# Mutations in an antibody Fv against ribosome-binding factor A

The target is bacterial ribosome-binding factor A: MDYNRSDRVGDLLLELVSQLLMKEVSDPRIGAITLTGAEVSKDLRHAKIYFSILEGSEKKTQVASGLKSATGFIRGRVAKDLKLRFVPTIEFIYDETEDRARRIEDLLKQADVKKTT

The starting Fv, numbered sequentially along each chain, is: VH: QVQLLQGGAGLLKPSETLSLTCAVYGGSVDFYRWSWIRQPPGKGLEWIGEIFLSGSTNYNPSLESRISISVDTSKNQVFLRVRFVTAADTAVYFCSGFRYRGSRFSLEDIWGQGTMVTVSS VL: DIVMTQSPLSLPVTPGEPASISCRSSQSLVPKYVNLYLVWYLQKPGQAPHLLIYLVSRRASGVPGRFSGSGSGTDFTLKISRVEVEDVGVYYCMQGGNFPRTFGQGTKLEIK

All structures and binding outcomes here come from prediction rather than measurement.

## CDR-H2, CDR-L1 and CDR-H1

Trial 1 combines heavy-chain F52→Y with light-chain K32→D. F52, in CDR-H2, packs against target helix residues E15 and Q19, while K32, in CDR-L1, only grazes the region around target M22. The predicted consequence is preserved binding, so the starting design remains the template. Y52 keeps the same partners and D32 rests on target M22, while heavy-chain R99 loses its salt bridge to target D11. The added hydroxyl and reversed charge appear to bring no net gain.

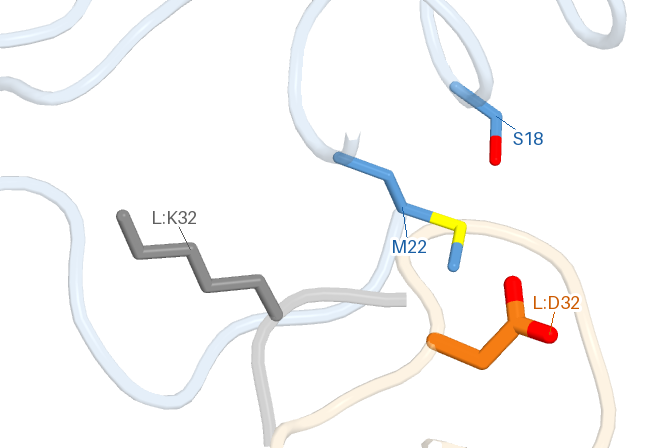
Light-chain K32→D near target S18 and M22, with the old binder laid onto the new pose, the old side chain gray, the new one orange and target residues blue. Throughout, dashed lines are the polar contacts of just the one model drawn; some don't hold up in repeat predictions, and the text doesn't count them.

Trial 2 makes heavy-chain L53→G and R104→Y. L53 packs against target D11, L12 and E15 and forms a backbone hydrogen bond to E15; R104, in CDR-H3, has no stable contact. In this binder, the pair reduces predicted binding. No reliable pose emerges. Removing the leucine plausibly removes an anchor, although R104→Y may contribute.

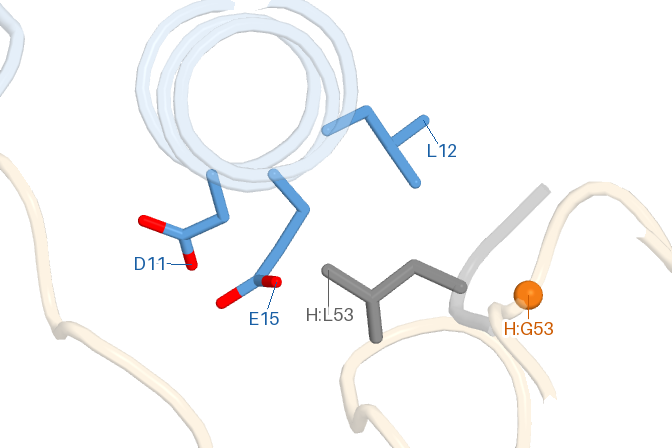
Heavy-chain L53→G with target D11, L12 and E15.

Trial 3 tests light-chain Y33→D, replacing a ring that lies against target M22. The mutation is expected to leave the complex about as strong, and the template stands. D33 still touches M22. Heavy-chain F105 gains packing on target T36 as heavy-chain R99 loses its salt bridge. The ring seems dispensable in this pose.

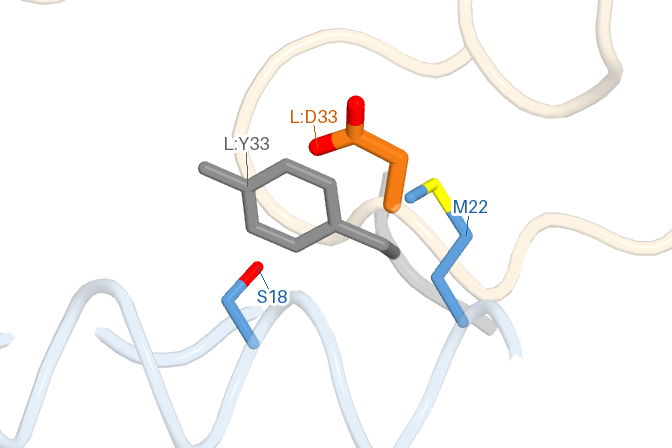
Light-chain Y33→D with target S18 and M22.

Trial 4 pairs heavy-chain L53→P, at the contact with target D11, L12 and E15, with heavy-chain R101→N, where arginine brushes target Y3 and T36. Under these mutations, predicted affinity moves downward. The pose is again uncertain. Proline lacks leucine's reach and constrains the backbone, which may explain the loss, but its effect is not isolated.

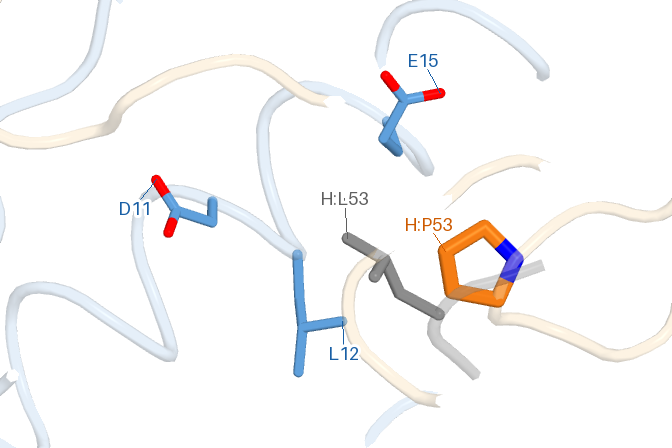
Heavy-chain L53→P with target D11, L12 and E15.

Trial 5 makes heavy-chain F31→I and light-chain V30→P. F31, in CDR-H1, packs on target Y3, and V30 has no lasting contact. Bearing both, the binder is predicted to bind with similar strength, and neither is kept. I31 still meets Y3 and P30 stays free, so the Y3 contact apparently needs no aromatic partner.

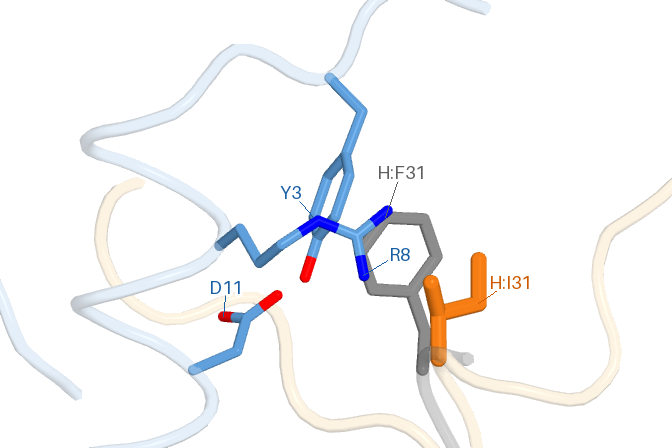
Heavy-chain F31→I with target Y3, R8 and D11.

Trial 6 tests heavy-chain F52→L alone, at the contact with target E15 and Q19. The predicted consequence is strengthened binding, and this design becomes the template. L52 keeps both partners, while heavy-chain R99 loses its salt bridge to target D11. The contacts do not explain the gain; a smaller, flexible hydrophobic side chain may simply sit better against the helix.

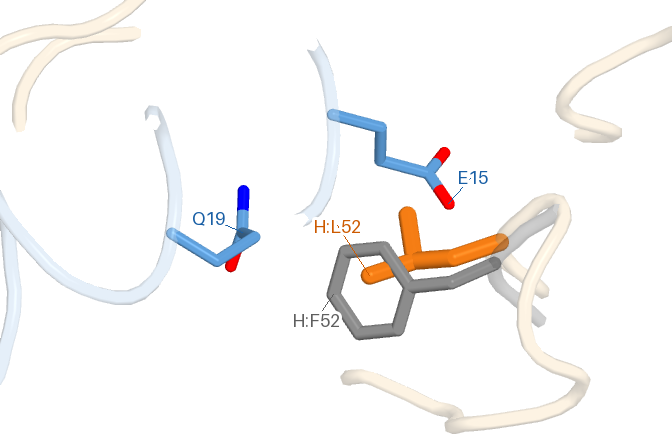
Heavy-chain F52→L with target E15 and Q19.

## CDR-L3

Trial 7 makes light-chain F99→Y and R101→Y. F99 packs on target M22, while R101 makes no consistent contact. In this binder, the pair boosts predicted binding, and both enter the template. Y99 packs on target M22 and K23 and hydrogen-bonds to Q19, whereas Y101 stays off the target. A hydroxyl that reaches a polar neighbor without sacrificing ring packing is a plausible cause, though Y101 could act indirectly.

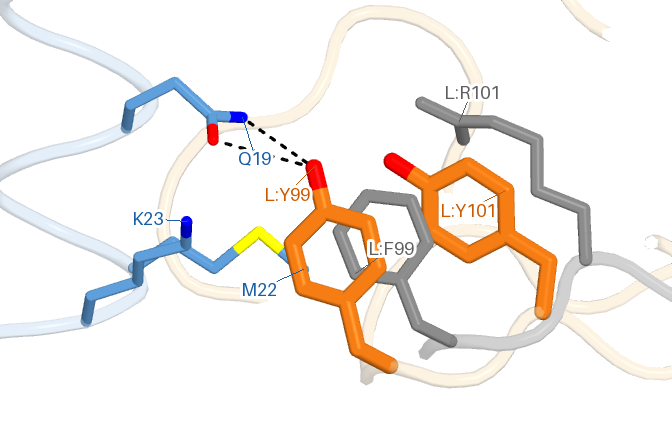
Light-chain F99→Y and R101→Y with target Q19, M22 and K23.

Trial 8 combines light-chain G97→L and Y99→F. G97 skims target M22, and Y99 engages target Q19, M22 and K23. The pair is expected to weaken the complex and is dropped. Neither new residue holds a contact, and heavy-chain S103 loses its hydrogen bond to target D7. The missing hydroxyl may matter, or leucine may distort a loop that needs glycine.

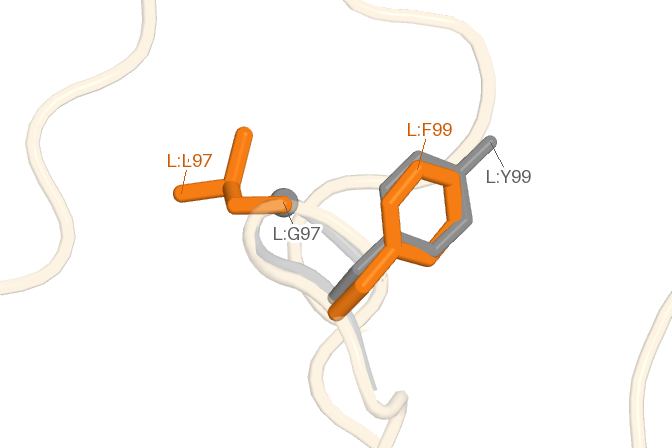
Light-chain Y99→F and G97→L, with the old binder laid onto the new pose and no target residue near enough to draw.

## The heavy-chain loops

Trial 9 makes heavy-chain L52→H and Y100→H. L52 lies against target E15 and Q19; Y100, in CDR-H3, packs on target L14 and T36 and hydrogen-bonds to the T36 backbone. Under these mutations, predicted affinity falls, and the template is retained. H52 hydrogen-bonds to target Q19, and H100 touches L14 and bonds to the L35 backbone. However, heavy-chain L53 loses its hold on the helix, which the new polar contacts apparently cannot offset.

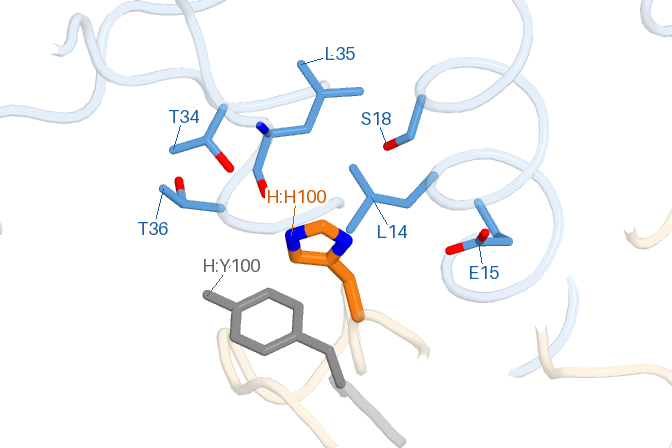
Heavy-chain Y100→H with target L14, E15, S18, T34, L35 and T36.

Trial 10 tests heavy-chain F31→D; in the current template, F31 packs on target R8. Bearing this substitution, the binder is predicted to bind about as strongly, so the template keeps F31. D31 forms a salt bridge with target R8 and touches Y3, but heavy-chain Y100 loses its contacts with target T36. The gain and loss may cancel.

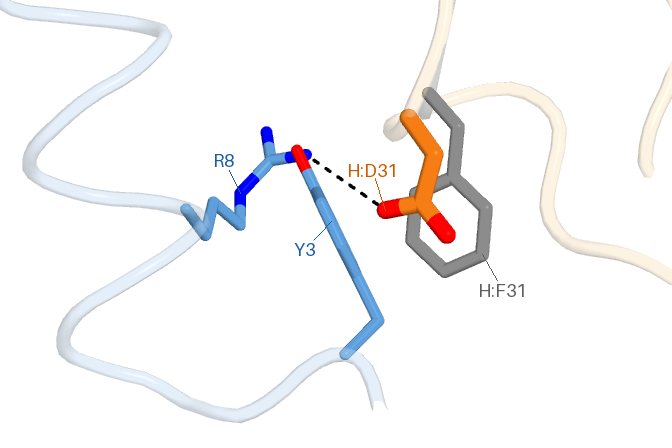
Heavy-chain F31→D with target Y3 and R8.

Trial 11 pairs heavy-chain L52→T, against target E15 and Q19, with heavy-chain S103→G, where serine hydrogen-bonds to target D7. The predicted consequence is greatly weakened binding, and both are discarded. T52 hardly reaches its partners, G103 only grazes target G37 and A38, and heavy-chain G102 loses its backbone bond to target D11. Shortening both side chains probably loosens the grip on the helix at both sites.

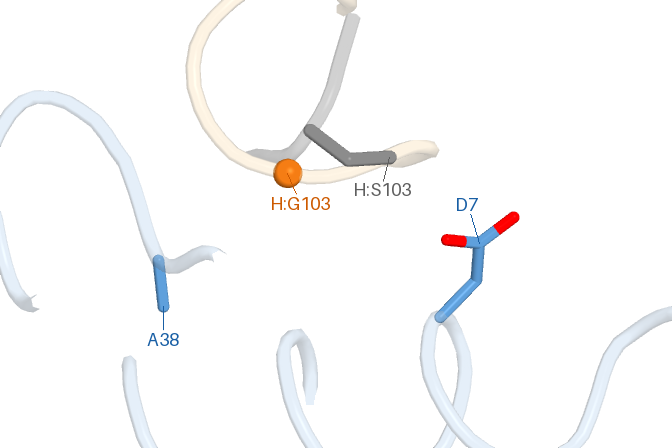
Heavy-chain S103→G with target D7 and A38.

## The groove between helix and strand

Trial 12 makes light-chain Y33→F and G97→L. Y33 now packs on target S18, L21, I30 and I33, with backbone hydrogen bonds involving S18 and I33; G97 lightly touches target M22. In this binder, the pair reduces predicted binding and is not kept. F33 packs in the same area without those bonds, L97 remains marginal, and CDR-H3 loses hydrogen bonds to target D7, D11 and T36. G97→L is shared with trial 8, making it suspect, although it is never tested alone.

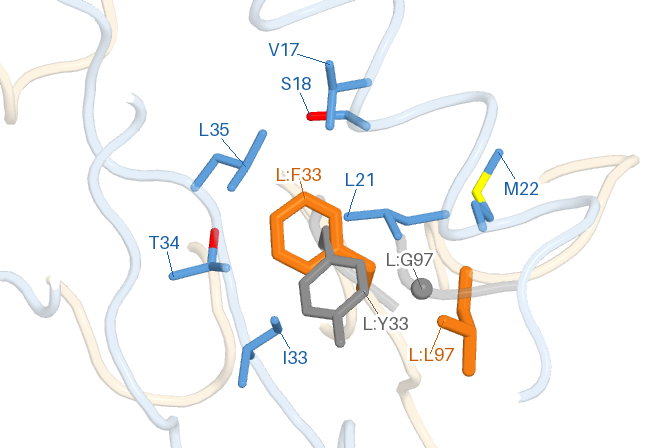
Light-chain Y33→F and G97→L with target V17, S18, L21, M22, I33, T34 and L35.

Trial 13 combines heavy-chain L52→F and G102→N. L52 contacts target E15 and Q19, and the G102 backbone hydrogen-bonds to target D11. The pair is expected to weaken the complex sharply, so the template stays. The pose shifts: F52 moves to target Q19, M22 and K23, N102 engages target L14 and A38, and heavy-chain S103 releases target D7. Trial 6 already disfavors F52, and a side chain at position 102 may further displace the loop.

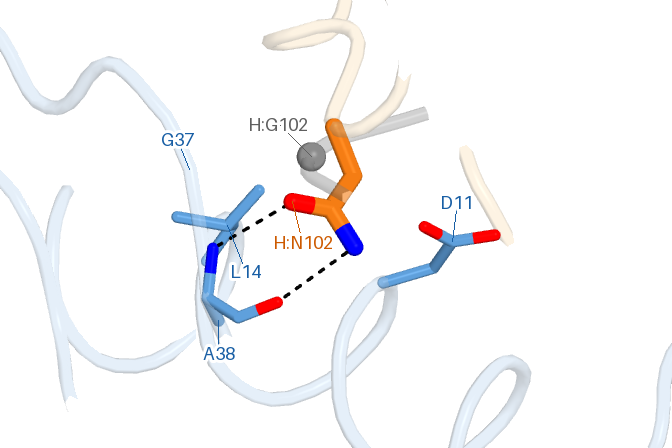
Heavy-chain G102→N with target D11, L14, G37 and A38.

## The N-terminus and the helical face

Trial 14 makes heavy-chain F31→W and R101→F. F31 packs on target R8, while R101 makes only glancing contact with target D7 and D11. Under these mutations, predicted affinity barely moves, and neither is adopted. Both new rings settle on target Y3. That residue lies in a probably mobile terminal loop, where extra packing may be worth little.

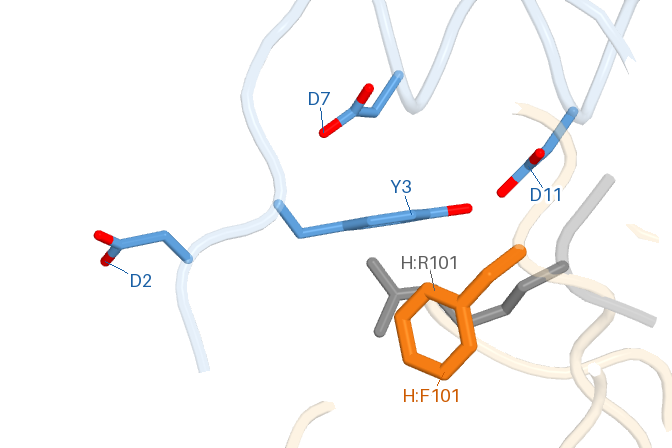
Heavy-chain R101→F with target D2, Y3, D7 and D11.

Trial 15 tests heavy-chain Y100→F, at a residue that packs on target L14 and T36 and bonds to the T36 backbone. With this substitution, predicted binding is essentially unchanged, and the template keeps Y100. F100 retains the packing without the hydrogen bond, suggesting that the ring matters more than the hydroxyl.

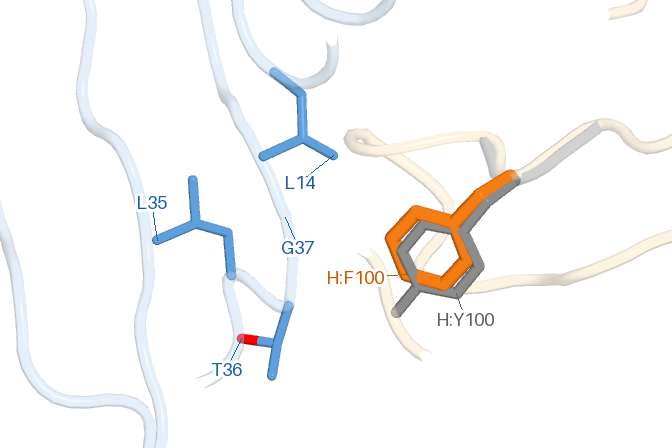
Heavy-chain Y100→F with target L14, L35, T36 and G37.

Trial 16 pairs heavy-chain L53→V with light-chain S57→D. L53 spans target D11, L12 and E15, while S57, in CDR-L2, has no steady partner. The predicted consequence is much weaker binding, and the pair is rejected. V53 reaches only L12, and D57 finds no partner. Heavy-chain L52 and S54 lose target E15, although heavy-chain R33 gains a salt bridge to it. Valine is probably too short, though D57 might also be repelled by nearby target acids.

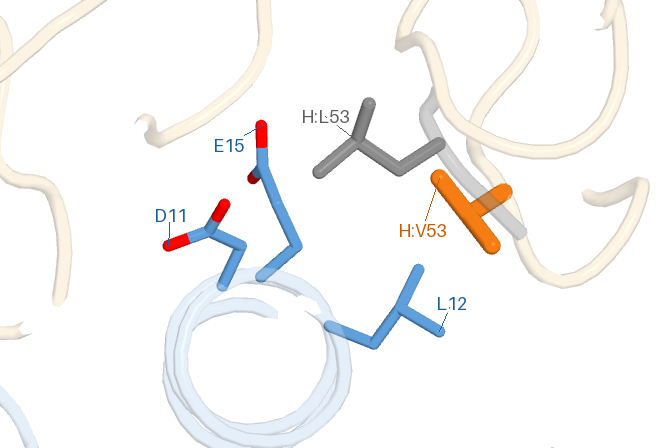
Heavy-chain L53→V with target D11, L12 and E15.

Trial 17 makes heavy-chain F31→D and F98→R. F31 rests on target R8, and F98, in CDR-H3, makes no regular contact. In this binder, the pair boosts predicted binding and enters the template. D31 touches target Y3 and forms a salt bridge with R8, while R98 stays off the target. Heavy-chain R33 gains salt bridges to target D11 and E15, though heavy-chain L52 leaves target Q19 and heavy-chain G102 releases D11. Since F31→D alone is neutral, R98 appears necessary for the gain, perhaps by repositioning R33 or adding positive charge near the acidic helix.

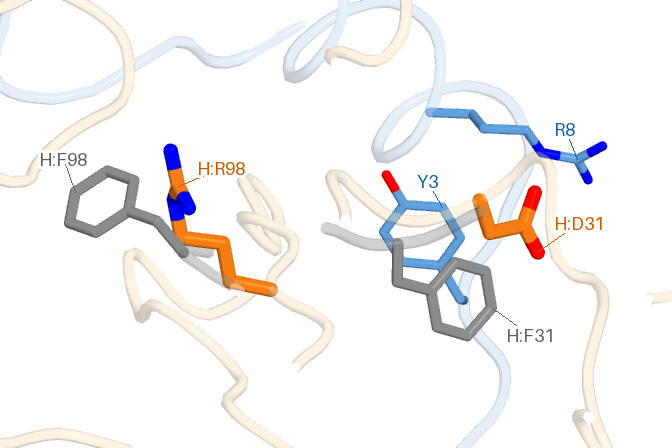
Heavy-chain F31→D and F98→R with target Y3 and R8.

## What the target favors

The best design carries heavy-chain F31→D, F52→L and F98→R, with light-chain F99→Y and R101→Y. It is predicted to bind far more strongly than the starting design, with a confidently modelled interface.

Its sequence is: VH: QVQLLQGGAGLLKPSETLSLTCAVYGGSVDDYRWSWIRQPPGKGLEWIGEILLSGSTNYNPSLESRISISVDTSKNQVFLRVRFVTAADTAVYFCSGRRYRGSRFSLEDIWGQGTMVTVSS VL: DIVMTQSPLSLPVTPGEPASISCRSSQSLVPKYVNLYLVWYLQKPGQAPHLLIYLVSRRASGVPGRFSGSGSGTDFTLKISRVEVEDVGVYYCMQGGNYPYTFGQGTKLEIK

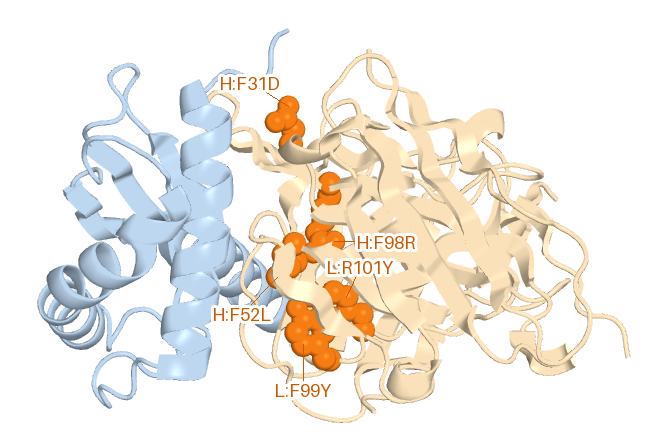
The final complex, with the target pale blue, the binder pale orange and side chains that differ from the start as orange spheres.

The predictions favor a firm hold on the target helix from D7 to M22. Heavy-chain positions 52 and 53 suit leucine, which packs around target D11, L12 and E15. Complementary charges flank this contact, with heavy-chain R33 facing target D11 and E15 and heavy-chain D31 facing target R8, although position 31 tolerates varied side chains. CDR-H3 is best served by an aromatic ring at 100 against target L14, and by glycine at 102 and serine at 103 for hydrogen bonds to target D7.

Light-chain Y33 covers target S18 and M22, and light-chain R58 pairs with target D95 and E98, though R58 is never varied. Light-chain Y99 and Y101 and heavy-chain R98 accompany predicted gains without clear contacts in the final model.

The predictions advise against shortening heavy-chain L53, placing a ring or a short polar residue at heavy-chain 52, removing the heavy-chain S103 hydroxyl, or enlarging heavy-chain G102 or light-chain G97. Most of these cautions rest on paired mutations, so the individual effects remain uncertain.